The binder covers a surface of the MSMEG_0570 family protein from Gammaproteobacteria that runs from a hydrophobic patch, along an alanine-rich helix, to strands bearing polar and aromatic side chains.

Target: MPAVNFTLIWPDGEQAQYYSPSTVIYQHLEAGTSYSQRDFGERIRQALTRASDRVQERFGYACSAASAELATLETKLKQLHTQKISGEIQVLEFRQ

Starting minibinder, 94 residues: NYIREIERLFALLHSPSARFFIIQQAFDIIGAGNKDARRLRRRLPGSPGEAQRRFSAMSEKEQEEFLKELLSIVKGDEKKLRAALRVLLAFMED

All structures and outcomes here are computed predictions, and binding has not been measured.

At the start, binder F21, V87 and A90 surround target F59, while binder F20 and P48 lie against target Y19. Binder D28 hydrogen-bonds to target S64. Each variant carries replacements in the binder and is compared with its parent, the best design so far.

What does D28S/S47E/P48V do?

Prediction: It ranks far worse, with no reliable bound arrangement. In the parent, D28 bonds to both the backbone and side chain of target S64, S47 touches target T72, and P48 nestles among target Y19, A65, A68 and E69. Disturbing any of these could be responsible.

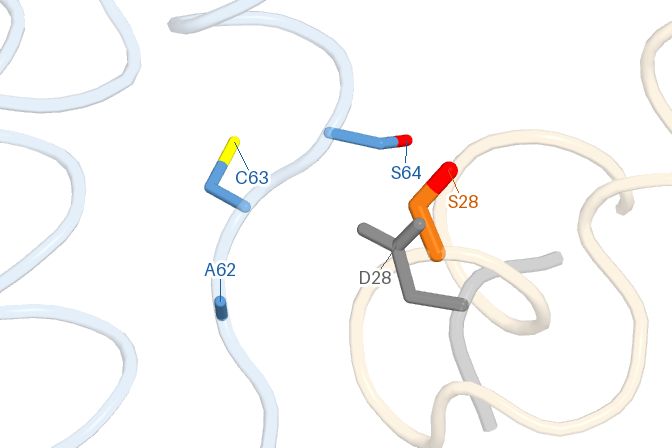
D28S overlaid on the parent's pose, with the old side chain gray, the new one orange, and target A62, C63 and S64 blue. Each close-up shows one of several predicted models, with close polar atoms joined by dashes; some don't hold up in repeat predictions, and the text doesn't count them.

How does I29F/P48M/R86D fare?

Prediction: It is expected to be a much weaker binder. Binder F29 still meets target Y61, but M48 loses proline's contact with target A68, and binder R53 comes near the like-charged target R95. A flexible methionine may seat the start of binder helix 4 less well than a rigid proline.

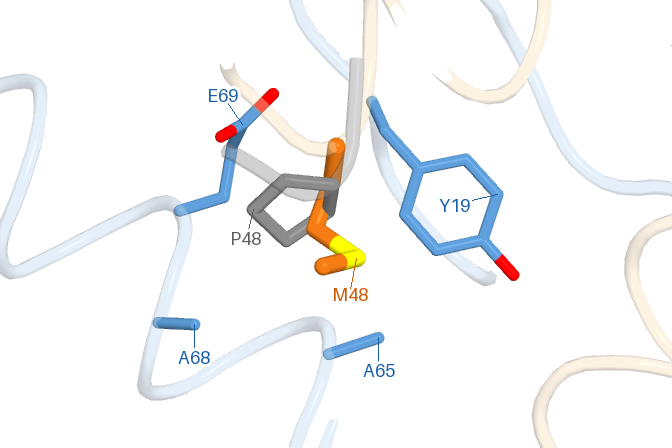
P48M beside target Y19, A65, A68 and E69.

What follows from F21W/S47D/R86K?

Prediction: Binding is predicted to weaken sharply, and the binder's placement becomes uncertain. The parent's F21 fits among target P21, V55 and F59, where tryptophan may be too bulky. Binder D47 could also bring a negative charge near target E69.

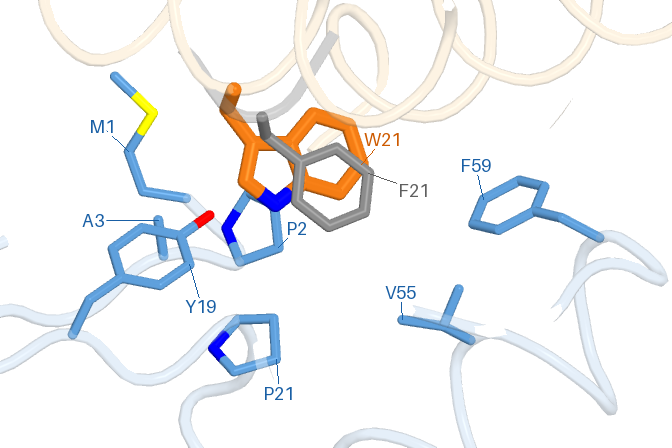
F21W with target Y19, P21, V55 and F59.

And F21W/D28M/R86Y?

Prediction: This variant ranks far worse and yields no dependable complex. Besides enlarging binder F21, it exchanges D28 for a methionine that cannot reproduce the hydrogen bonds to target S64. The effects cannot be separated.

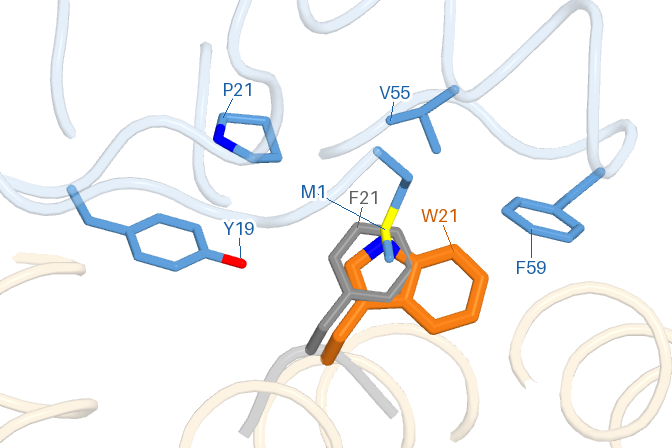
F21W overlaid on the parent's pose, near target P21, V55 and F59.

What happens with Q25L/Q52E?

Prediction: The pair is predicted to strengthen binding, and the variant becomes the parent. Binder Q25 only grazes the hydrophobic patch, whereas L25 rests on target V55 and F59. Binder E52 trades glutamine's contacts with target N5 and Y19 for a hydrogen bond to target Q17 and a salt bridge to target R95. Both suit their surroundings, so either may contribute.

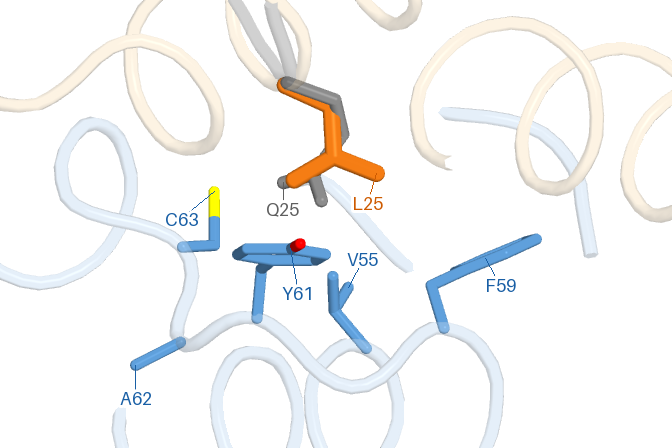
Q25L beside target V55, F59 and Y61.

How does S17Y/S47K/E52Y compare?

Prediction: It ranks far worse, without a trustworthy pose. Tyrosine cannot keep binder E52's salt bridge to target R95, and replacing two small serines with large side chains may crowd the interface's edges.

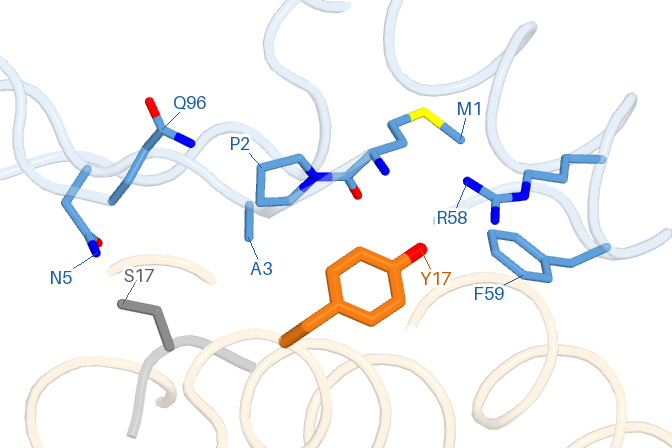
S17Y overlaid on the parent's pose, near target M1, A3 and Q96.

What about S47D/P48A/F91M?

Prediction: A much weaker binder is expected, with no clear docking position. Alanine offers less surface than binder P48 to the site around target Y19, and M91 removes a ring that touches target F59 in the parent. Repulsion between binder D47 and target E69 is also possible.

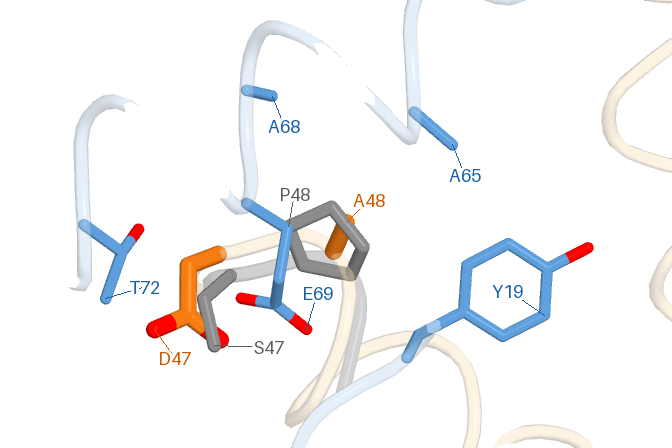
P48A and S47D overlaid on the parent's pose, near target Y19, E69 and T72.

What does Q24N/R41K change?

Prediction: It is predicted to weaken binding greatly, leaving the pose unresolved. In the parent, Q24 touches target A65 and R41 just brushes target S64. These modest contacts do not explain so large an effect from conservative replacements.

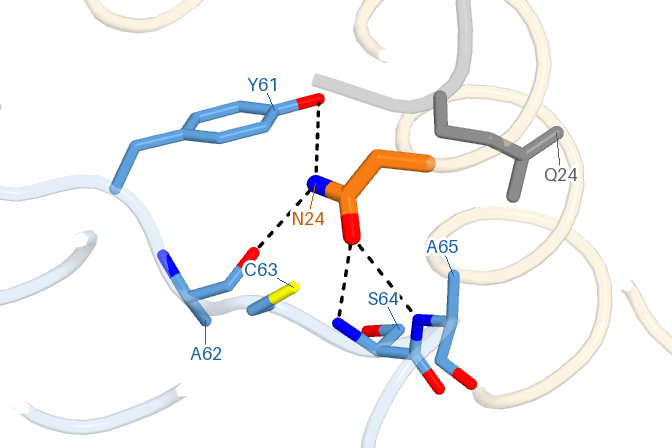
Q24N near target S64 and A65.

Where does Y2L/S15D/P16G rank?

Prediction: It ranks better and becomes the parent. None of these positions contacts the target consistently, before or after, and binder A90 loses a backbone hydrogen bond to target R58. The contacts do not explain the gain, which may arise within the binder's own fold.

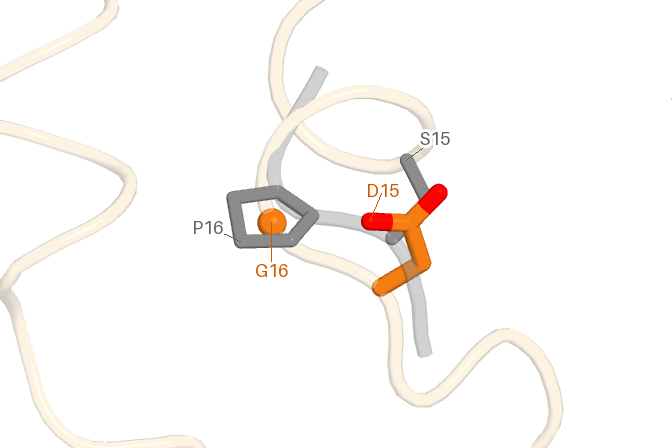
S15D and P16G, with no target residue close enough to draw.

What comes of D28Y/S47Y/P48S?

Prediction: The variant ranks far worse and cannot be placed reliably. The parent's D28 and S47 hydrogen-bond to target S64 and E69, respectively, and tyrosines probably cannot match that geometry. The binder also gives up the proline ring that lies against target Y19.

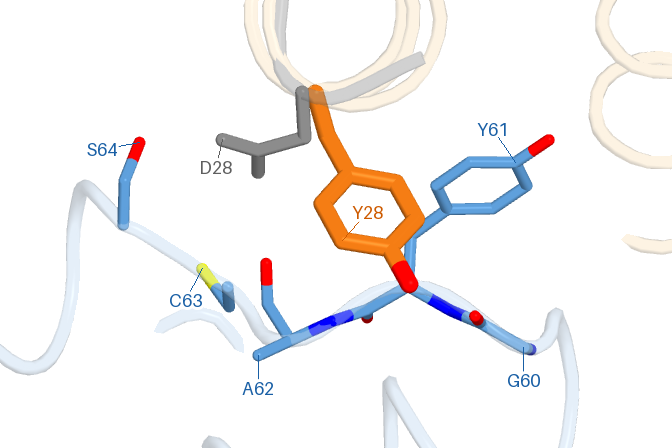
D28Y overlaid on the parent's pose, near target Y61, C63 and S64.

How does D28L/R41S fare?

Prediction: Binding is predicted to weaken greatly, and no convincing pose emerges. Leucine resembles aspartate in shape, but its side chain cannot hydrogen-bond to target S64. That is a plausible cause, although binder R41 may matter more than its faint contact suggests.

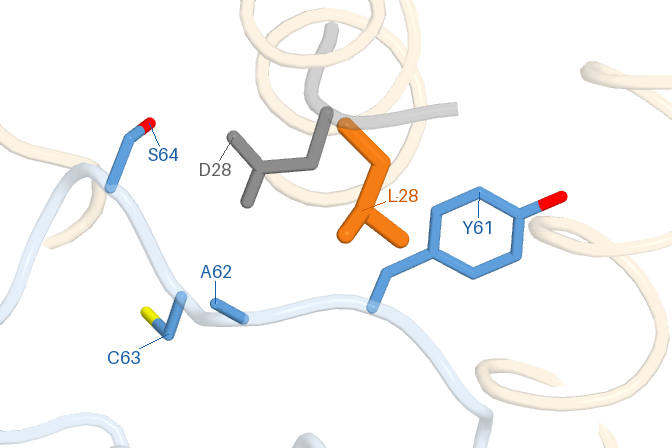
D28L overlaid on the parent's pose, near target C63 and S64.

What is the effect of S17E/G49S/F91N?

Prediction: It is expected to be a far weaker binder, despite a salt bridge from binder E17 to target R95. The parent's G49 backbone bonds to target Q17 and E69, whereas S49 bonds only to the former and touches target Y18. Binder S47 and E52 also lose contacts, suggesting that a side chain at 49 displaces this segment.

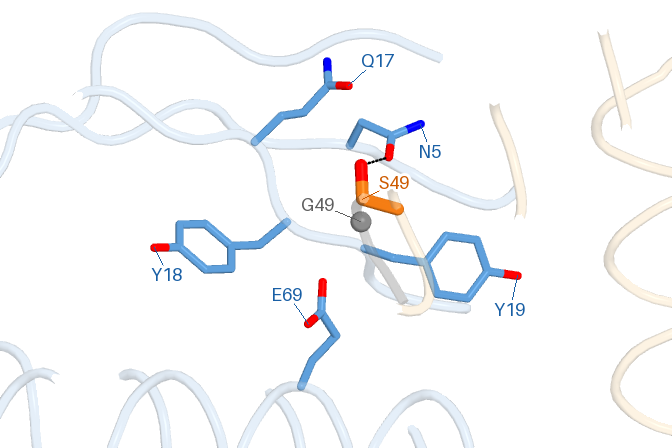
G49S among target Q17, Y18 and E69.

And G49W/A83K/V87T?

Prediction: It ranks far worse. Binder W49 lies against target N5, Q17 and Y18 but lacks glycine's backbone hydrogen bonds. Binder K83 and T87 still touch target Y61 and F59, respectively, though their greater polarity may suit those rings poorly.

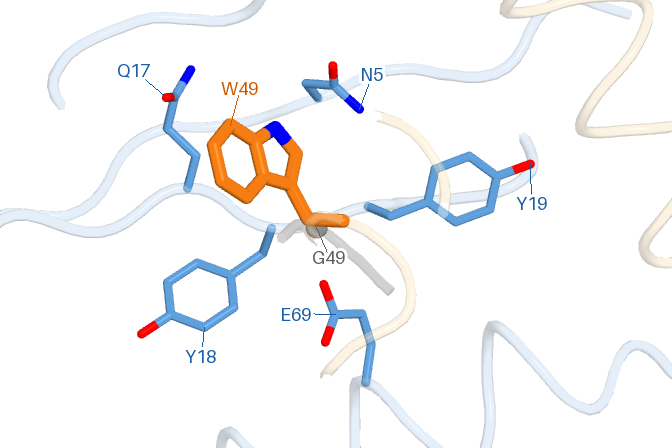
G49W among target N5, Q17 and Y18.

What does A26T/E52Q/F91V do?

Prediction: It ranks about the same, so the parent stays. Binder Q52 exchanges the bonds to target Q17 and R95 for a hydrogen bond to target N5 and contact with target Y19, which may compensate. Binder position 26 stays off the interface, and V91 gives up only a glancing contact with target M1.

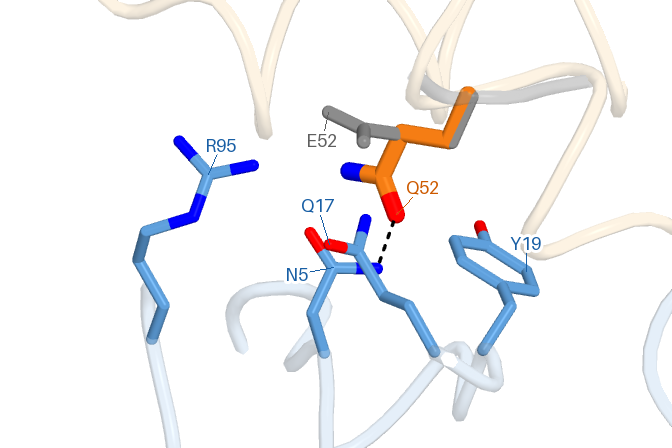
E52Q with target N5, Q17, Y19 and R95.

How does S47Y/E52R/R53Y compare?

Prediction: A far weaker binder is expected, with its pose in doubt. Binder R52 would put a positive charge by target R95, and Y47 may not fit where serine bonds to target E69.

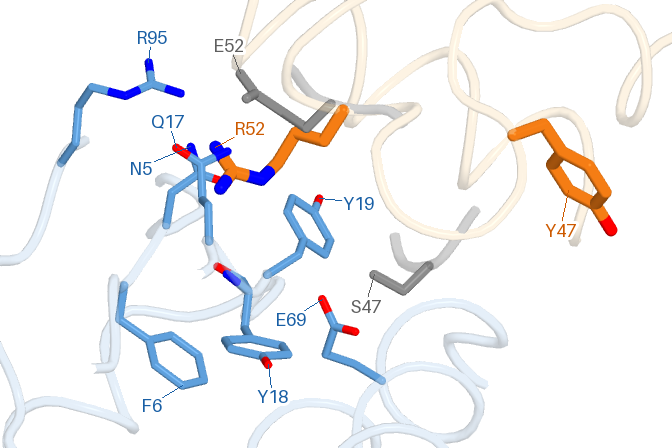
E52R and S47Y overlaid on the parent's pose, near target Q17, E69 and R95.

What about E52Q/E78P?

Prediction: It ranks worse. Binder Q52 makes the same exchange of contacts as in A26T/E52Q/F91V, which ranks level with the parent. Suspicion therefore falls on binder P78, which has no lasting target contact but could distort helix 6, the helix carrying V87 and A90.

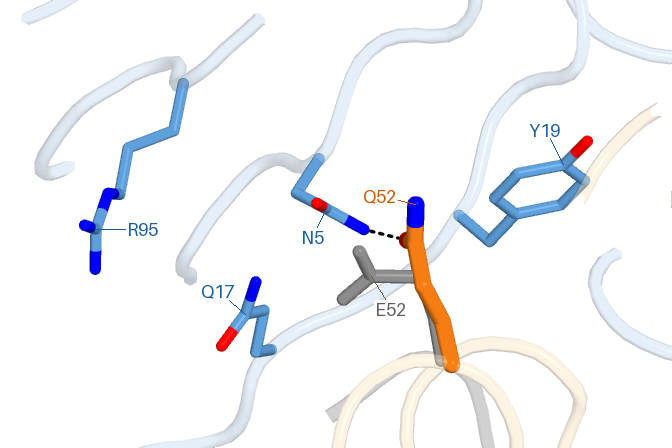
E52Q beside target N5, Q17, Y19 and R95.

What happens with Q24N/A26F/R86K?

Prediction: It is predicted to strengthen binding and is carried forward. Binder N24 only skims target Y19 and A65, while F26 and K86 make no consistent target contact. Target Y61 now meets binder V87 instead of A83, and binder L25 loses target V55. The helices may settle differently, but the contacts give no clear explanation.

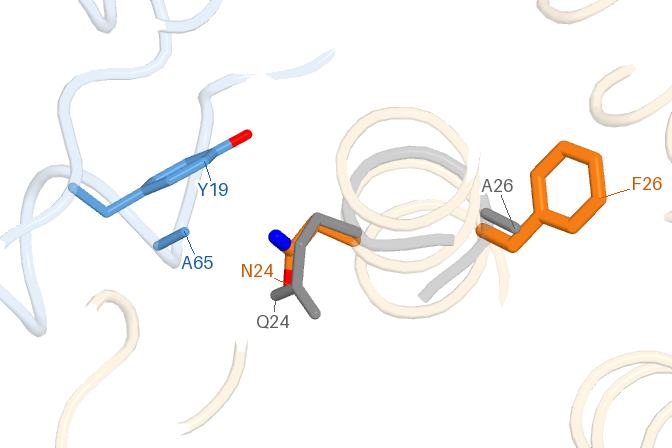
Q24N and A26F with target Y19 and A65.

This last variant is the best overall. It carries Y2L/S15D/P16G/Q24N/Q25L/A26F/Q52E/R86K, ranks far better than the start and has a confidently predicted interface.

Final design: NLIREIERLFALLHDGSARFFIINLFFDIIGAGNKDARRLRRRLPGSPGEAERRFSAMSEKEQEEFLKELLSIVKGDEKKLRAALKVLLAFMED

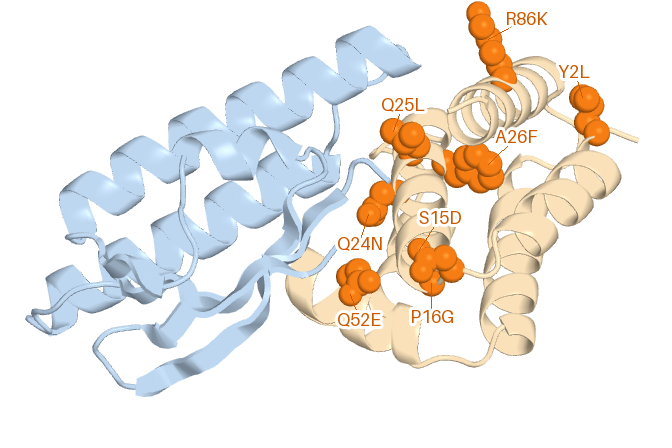
The final complex, with the target pale blue, the binder pale orange and side chains that differ from the start as orange spheres.

The predictions favor a hydrophobic cover for target V55, F59 and Y61, supplied by binder F21, L25, I29, V87 and A90, with binder F20 against target Y19. Binder F91 joins this cover but appears more negotiable, and binder D94 adds a salt bridge to target R58. They also favor aspartate at binder 28 for target S64, and a compact S47, P48 and G49 segment against the target helix bearing E69. At binder 52, glutamate pairs with target Q17 and R95, though glutamine can be tolerated.

Every variant that alters binder F21, D28, R41, S47, P48 or G49 ranks far worse, always alongside other replacements, so individual blame remains an inference. Indeed, Q24N and R86K each appear in both a poorly ranked variant and the best one. With that caution, the predictions argue against extra bulk at binder 21, 47 and 49, removing the carboxylate at 28 or the proline at 48, a positive charge facing target R95, and proline at binder 78.